Mutating a nanobody against a Penicillium GTP-binding protein

The target was a GTP-binding protein from Penicillium: MEPNNLEIPFKIVIVGDAGVGKSSYVQKQFSPDFNRDYLQTVGYEISRWSRNLTTGYVNIDLWDISGSQSTVSDRQSWLKNSDAAIIMVDLAQSITFENALRWYKELLAANPSGIPIVVSTWKPVSKDKILHIDPEALFWLGETENVQFYDLASDISRFDQPMLHIIRSLKKDPTTQFWFPYTMTDDSSVISD

The binder started as this nanobody: EVQLVESGGGLVQPGRSLTLSCAASGFTIRHARTGWYRQAPGKQRELVAAISGDRTHYADSVKGRFTISRDNAKNSIYLQMNSLRPEDTALYYCAADIFENDGKNYWGQGTQVTVSS

Here is the predicted structure of the unmutated complex.
């Protein structure tokens, strides 16, 4: 897949604690039977993500950064030269929101010129397991310039929004849209085999 | 070779129904993001409905009146259009994004729907 694709891909890193669902979120970006191009090595996995958007083609390397068993030095090496980042958190695990601030600081240290950053939930959680989130963790999000929060765990119809926000920021074009929006309104009754 | 062939358009009175069909060849429609766009004279193309995996999406102007569906065995998608209004008059296109990495959208030639008394 490369006729006339001459653009250097953007680097988007996806970070967050082990178990927040980073790999599942990345996998959902692709069709189940699609054999996506990816590179796996110790500490991260890179998947090529490409889309034809209303304002043109975009080519992205998605870096799924391991949430466990890495040093600060290793993570800094993986995070530098990123064009944008997604910090994933889990509504069922209050600590992941506290650690999101640490991921944010590591991203800024690795990318001192600044990059667009999104914080997003992903994994659904039952009401019985929703924890009270420390208000201070939420406060830093509201006070931090250029950080957007998306609660996909509660409203999957917004699945496209974290990537779309990043792409609009990177292309400096707020009119950019997907031609075929991804919406999680399940309706298997309209599917026949 | 990828092809999308629409059918089922026509002239109908307001309040009536039509079903559009789109037969796909050259790829497996189940694995694509697909849908219907429409373009009225002098206007830009607009998304009407989309289907991807087990999920659907509708433009606000058609919610509750139109239903998209997919038949994997026939490699086809359909648009059931109920309670048609003159504002639904347009050329309707079937369209697909087959794989993220090929970088292309595919379009049919369109089928005309005209809603008029």
């Amino acid at each position: 897949m490369e006729p006339n694709n001459l653009e250097i891909p953007f680097k988007i890193v996806i970070v967050g604690d082990a178990g927040v669902g980073k790999s599942s979120y990345v996998q959902k970006q692709f069709s189940p039977d699609f054999n996506r191009d990816y590179l796996q090595t110790v500490g991260y996995e890179i998947s090529r993500w490409s889309r034809n958007l209303t304002t043109g083609y975009v080519n992205i390397d998605l870096w799924d950064i391991s949430g466990s068993q890495s040093t600060v030095s290793d993570r800094q090496s993986w995070l530098k030269n990123s064009d944008a980042a997604i910090i994933m958190v889990d509504l069922a695990q209050s600590i992941t929101f506290e650690n999101a601030l640490r991921w944010y600081k590591e991203l800024l240290a690795a990318n001192p010129s600044g990059i667009p950053i999104v914080v997003s939930t992903w994994k659904p959680v039952s009401k019985d397991k929703i924890l009270h989130i420390d208000p201070e963790a939420l406060f830093w999000l509201g006070e931090t310039e250029n950080v957007q929060f998306y609660d996909l765990a509660s409203d999957i119809s917004r699945f496209d929004q974290p990537m779309l926000h990043i792409i609009r920021s990177l292309k400096k074009d707020p009119t950019t849209q997907f031609w075929f929006p991804y919406t999680m309104t399940d309706d298997s009754s309209v599917i026949s085999d | 070779e990828v092809q999308l062939v629409e059918s089922g358009g026509g002239l109908v009175q307001p309040g009536r129904s039509l079903t559009l069909s789109c037969a796909a060849s050259g790829f497996t429609i189940r694995h694509a993001r697909t849908g219907w766009y429409r373009q009225a004279p002098g206007k830009q193309r607009e998304l009407v409905a989309a289907i991807s995996g087990d999920r659907t999406h509708y433009a606000d102007s058609v919610k509750g009146r139109f239903t998209i569906s997919r038949d994997n065995a026939k490699n086809s998608i359909y648009l059931q259009m109920n309670s048609l209004r003159p504002e639904d008059t347009a050329l309707y296109y079937c369209a697909a994004d087959i794989f993220e990495n090929d970088g292309k959208n595919y379009w049919g030639q369109g089928t005309q729907v005209t809603v008029s008394s």

All structures and binding effects here came from model predictions, and experiments might show something different. Residues are numbered sequentially along each chain, without an antibody numbering scheme.

The site lay mostly on target loops, one around D33 and F34 and another carrying the aromatic residues W179, F180 and Y182. The binder's CDR1 and CDR3 reached the first loop, while its CDR2 ran along the target's tail from P181 onward. Binder Y37, N105 and W107 rested against target W179, and binder R33, A95 and D97 against target F180. Each design was made from, and compared with, the best one so far, called the working design.

1. G35M in CDR1 and A95M in CDR3 enlarged two small residues near target F180, which the glycine grazed and the alanine packed against. The pair was expected to hurt binding severely, and no reliable pose emerged. Two methionines probably left too little room for the target's ring.

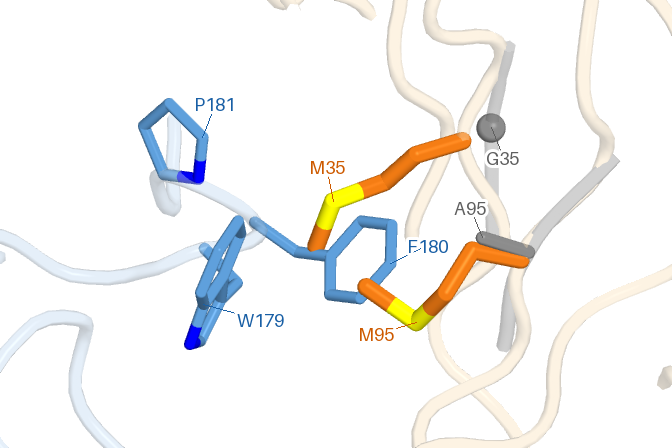
G35M and A95M near target W179, F180 and P181, with old side chains in gray, new ones in orange and target residues in blue. Only one of the repeated predictions is pictured each time, with dashes for its possible hydrogen bonds; some don't hold up in repeat predictions, and the text doesn't count them.

2. F99Y and E100Y placed adjacent tyrosines in CDR3. Binder F99 had rested on target F34, while E100 had brushed target Q29 to S31, S50 and R51. This design was expected to hurt binding. It could not be placed with confidence, leaving open whether the added hydroxyl, the extra bulk or the lost charge mattered.

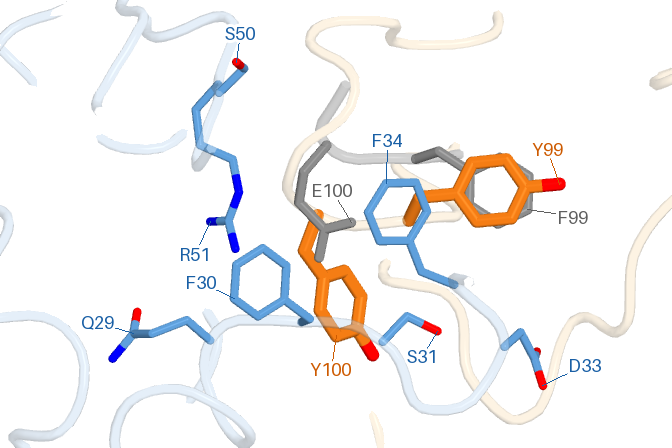
F99Y and E100Y beside target F30, S31, F34 and R51.

3. R33K in CDR1 came with G53E in CDR2. The arginine had packed against target F180 and hydrogen-bonded to its backbone, despite lying near the like charge of target R51. The glycine had only skimmed target I191. Together the mutations were expected to hurt, and the pose was uncertain. Lysine keeps the charge but lacks arginine's flat, hydrogen-bonding guanidinium group, a plausible cost, although the new glutamate could also have been responsible.

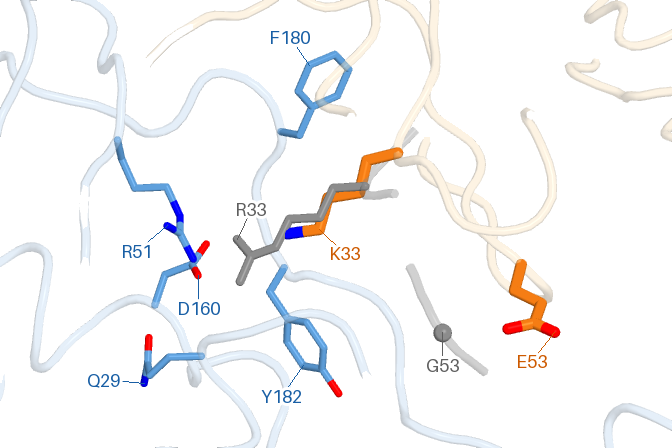
R33K and G53E with target R51, D160, F180 and Y182.

4. R55E and T56N altered CDR2. Binder R55 had lain along target Y182 to M184, making hydrogen bonds there while close to the positive target K28, and T56 had paired its backbone with target T185. Predicted binding stayed about the same, and the working design was retained. The variant took a different pose, in which E55 formed a salt bridge with target R168 and a hydrogen bond with Q177, which binder N56 also grazed. These contacts may have offset the lost ones, so a similar outcome need not mean a similar interface.

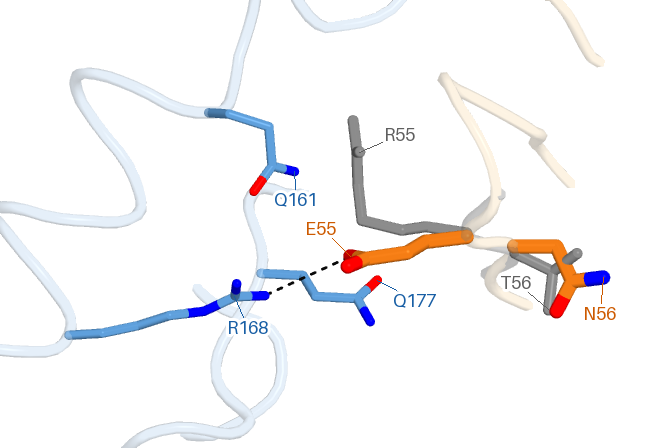
R55E and T56N with target Q161, R168 and Q177.

5. T34F in CDR1 and E100F in CDR3 replaced residues with only glancing contacts, the threonine at target F180 and the glutamate around target F30 and R51. They were expected to hurt badly, and gave no dependable pose. Either ring may have been too large, since a light contact does not imply empty space nearby.

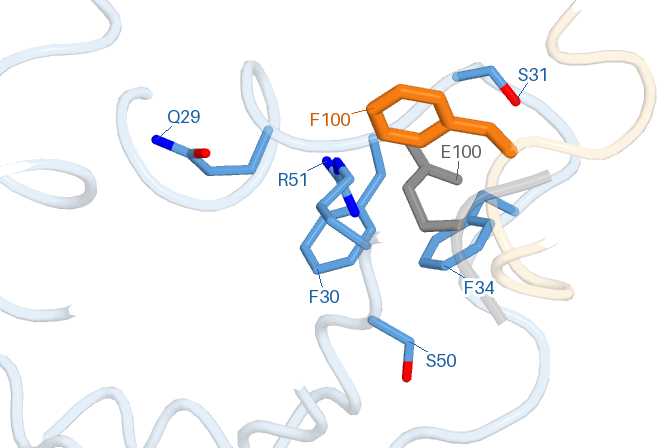
E100F beside target F30, S31, F34 and R51.

6. R55N shortened the CDR2 side chain lying along target Y182 to M184, and N105L made a CDR3 contact with target W179 nonpolar. The combination was expected to hurt binding. No trustworthy pose was available to explain why, but the loss of either arginine's reach or the polar amide at binder position 105 could have contributed.

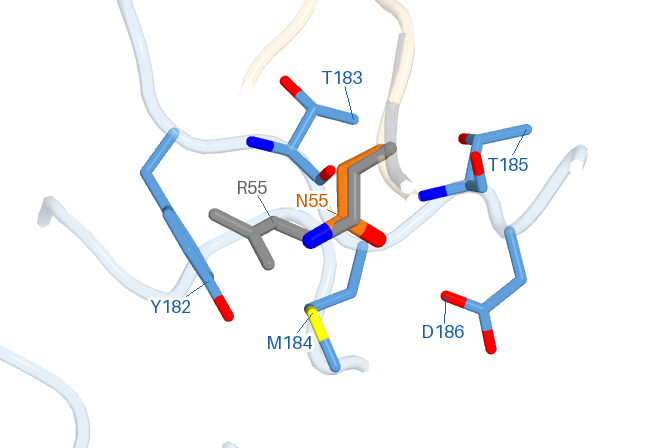
R55N alongside target Y182 to D186.

7. R33Y and R55M exchanged two binder arginines, which had contacted target F180 and Y182 respectively, for uncharged residues. This was expected to hurt greatly, and the binder had no well-defined placement. Any relief from repulsion by target R51 and K28 was perhaps outweighed by lost hydrogen bonds and packing.

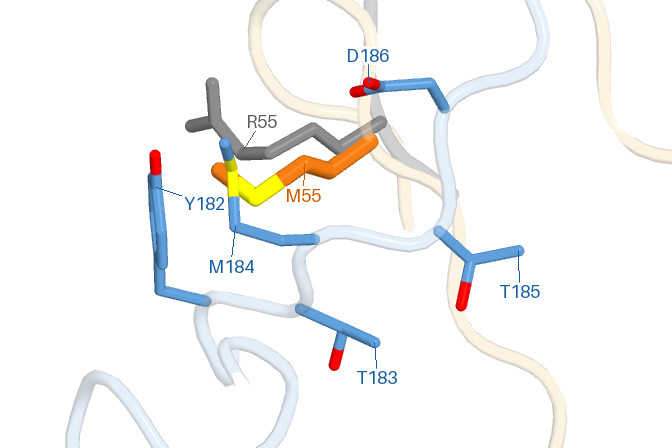
R55M alongside target Y182 to D186.

8. G35K alone changed the CDR1 glycine at the edge of target F180. It was expected to hurt severely, with no reliable pose. As with the methionine in design 1, a long side chain here probably intruded on space needed by the target's ring, and lysine may also have buried a charge.

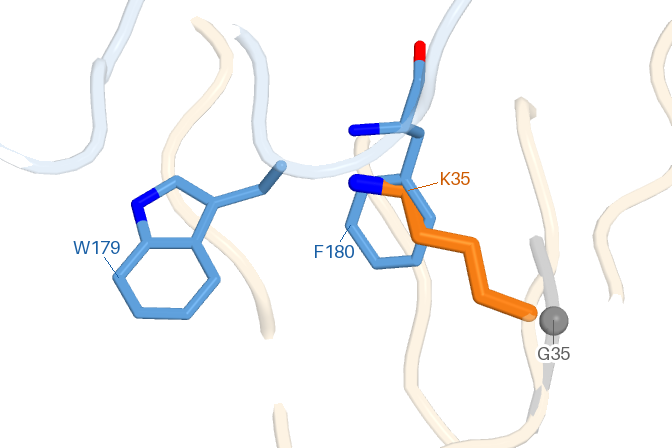
G35K near target W179 and F180.

9. R55A trimmed the CDR2 arginine beside target Y182, while G103V added a branched side chain where CDR3 lightly met target N52 and Y57. The pair was expected to hurt. The new contacts could not be established, but alanine may have given up useful packing, or valine may have restricted a bend that glycine allowed.

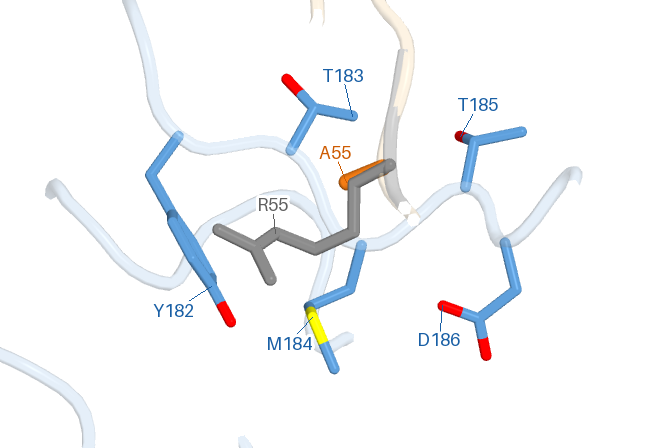
R55A alongside target Y182 to D186.

10. N105F put an aromatic ring in place of the CDR3 asparagine lying against target W179. This single mutation was expected to hurt a great deal, and it left the pose unresolved. Read alongside the leucine in design 6, it suggested that a compact polar group suited this position better than a hydrophobic one, even beside a tryptophan.

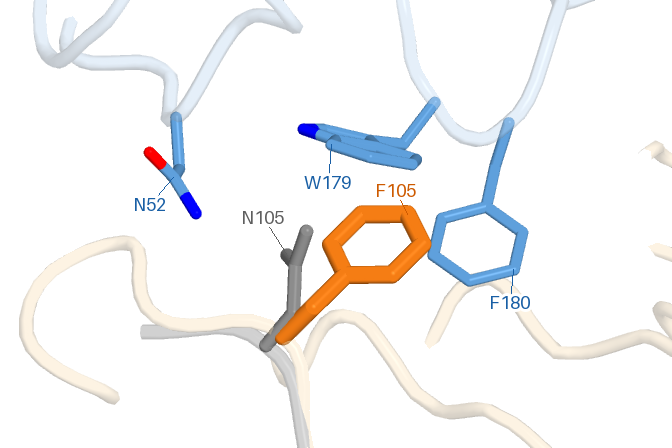
N105F near target N52, W179 and F180.

11. T56L and H57T changed neighbours in CDR2. Binder T56 had shared a backbone hydrogen bond with target T185, and H57 had packed against target P181 and hydrogen-bonded to T183. The pair was expected to help, and this became the working design. Binder T57 now rested on target M184, while L56 only skimmed the tail. Binder R33 no longer lay near target R51, though binder L47 and D54 lost their contacts with target P181 and D187. A better fit at M184 or reduced repulsion might explain the gain, but neither mutation could be credited alone.

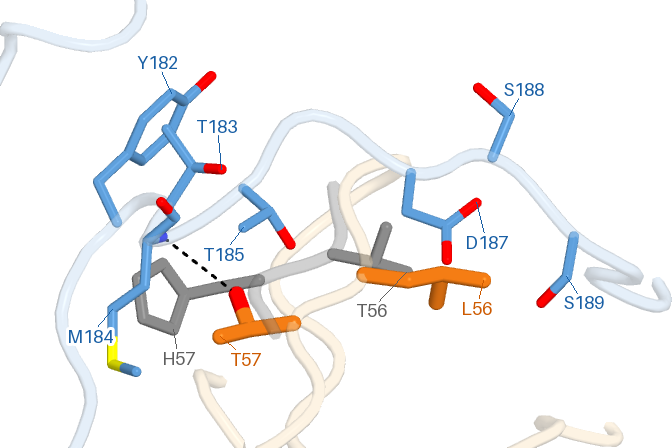
T56L and H57T with target T183, M184, T185 and D187.

12. G53M gave a long, nonpolar side chain to the CDR2 glycine that had grazed target I191. It was expected to make little difference, and the working design stayed as it was. The methionine packed against target Y182, but that added contact was apparently not enough on its own.

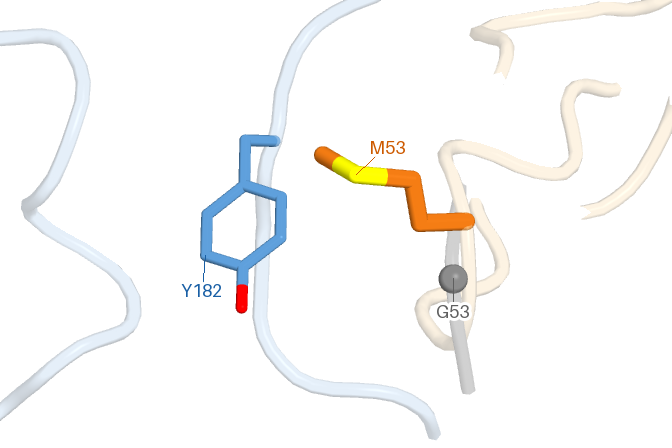
G53M beside target Y182.

13. E100D removed one methylene from the CDR3 glutamate, which in the working design lay against target F34. The mutation was expected to help and was carried forward. Aspartate touched the same ring, so the contacts did not explain the gain. A shorter, less flexible side chain with the same charge may have been easier to accommodate, consistent with the setbacks in the paired designs that put large rings here.

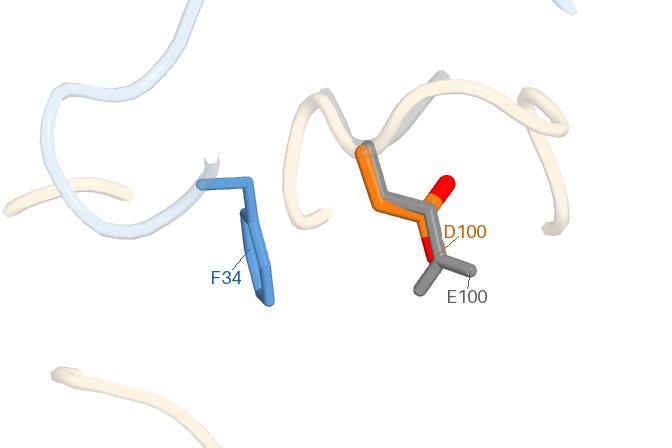
E100D beside target F34.

14. D54K reversed the charge of a CDR2 residue in light contact with target M184, T185 and I191. The reversal was expected to hurt and was set aside. The pose shifted, and K54 made a backbone hydrogen bond to target D186. Binder R33, R45 and R55 gained contacts with target T185, W179 and D186 respectively, but binder T28 lost its hydrogen bonds to target D33, and binder H31 its packing on target P32. The shift probably cost more at CDR1 than it returned elsewhere.

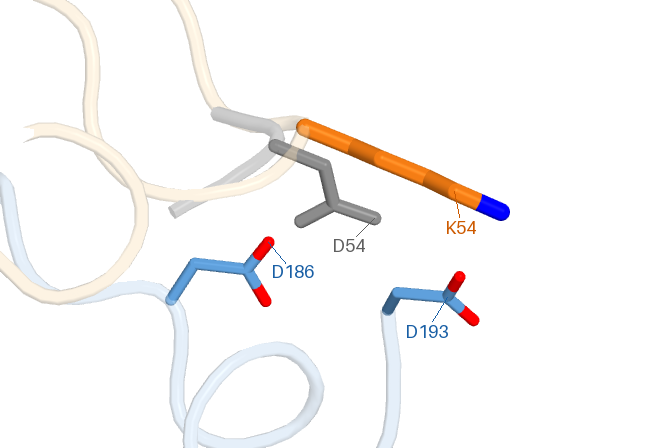
D54K with target D186 and D193.

15. S52A and G53M were combined in CDR2. The serine had brushed target F180 to Y182, and the glycine by now had no consistent partner. This design was expected to help and became the working design. Both new residues packed against target Y182, to which binder D54 gained a hydrogen bond. Binder L47 also met target F180, and binder D102 made a backbone hydrogen bond to target Y57. A more continuous nonpolar surface likely suited the ring of Y182. Since G53M alone had been neutral in an earlier background, S52A or the combination seemed to matter.

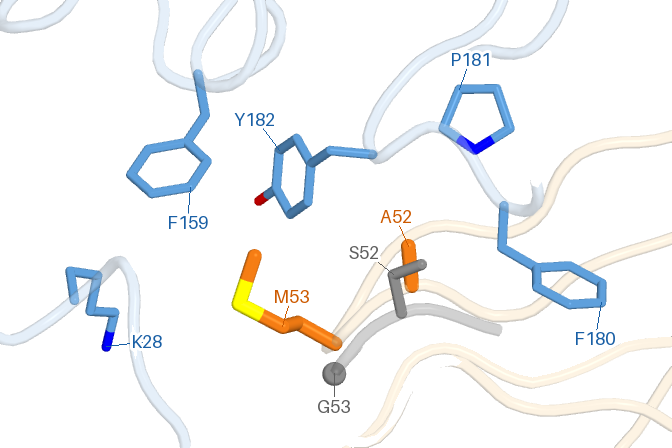
S52A and G53M with target K28, F159, F180, P181 and Y182.

16. A95Y replaced the CDR3 alanine lying against target F180 with a tyrosine. It was expected to hurt severely and was not kept. No convincing pose formed. As design 1 had also suggested, this position probably had room for a methyl group and little more.

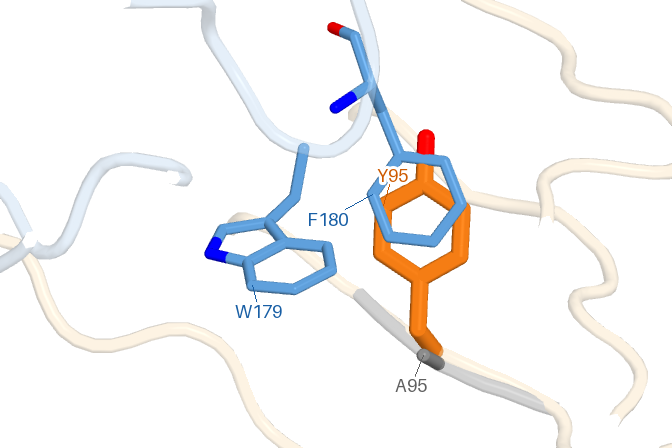
A95Y near target W179 and F180.

The best overall was design 15, carrying S52A, G53M, T56L, H57T and E100D: EVQLVESGGGLVQPGRSLTLSCAASGFTIRHARTGWYRQAPGKQRELVAAIAMDRLTYADSVKGRFTISRDNAKNSIYLQMNSLRPEDTALYYCAADIFDNDGKNYWGQGTQVTVSS

Its predicted binding was far better than that of the starting nanobody, and its interface was modelled with moderate confidence.

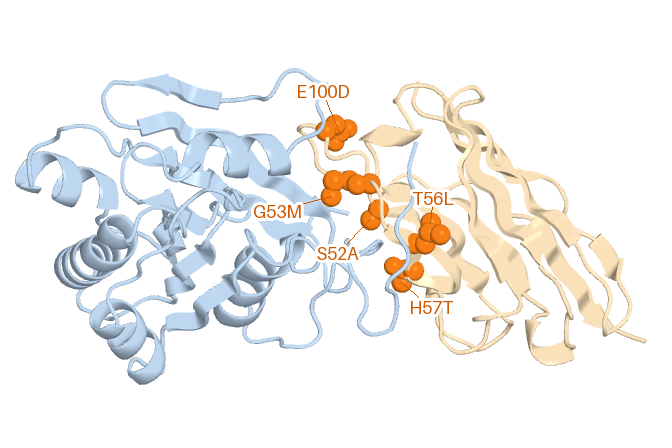
The final complex, with the target in pale blue, the binder in pale orange and the side chains that differ from the start as orange spheres.

For this target, the predictions favored a binder that made room for the target's aromatic rings. Target W179 and F180 were held by binder R33, Y37, L47, A95, N105 and W107. That patch appeared to need very small residues at binder positions 35 and 95 and a compact polar one at 105, where asparagine ended up hydrogen-bonded to target N52 and W179. Arginine suited binder position 33, combining packing and a hydrogen bond at target F180 with a salt bridge to target D160.

Around target Y182 and M184, the predictions favored nonpolar A52 and M53 together in the binder, aspartate at 54, and the L56 and T57 pair. Binder R55 also lay against Y182, and its only tolerated replacement came with a second mutation and a different pose. On the other side, binder T28 and H31 held target D33, while binder I98 to N101 lined the loop around target F34, with the short acidic D100 preferred.

The predictions argued against bulk at binder positions 35 and 95, an aromatic ring at 105 and lysine at 54. Less certainly, because those mutations came in pairs, they also disfavored replacing binder R33 or putting large rings at 100.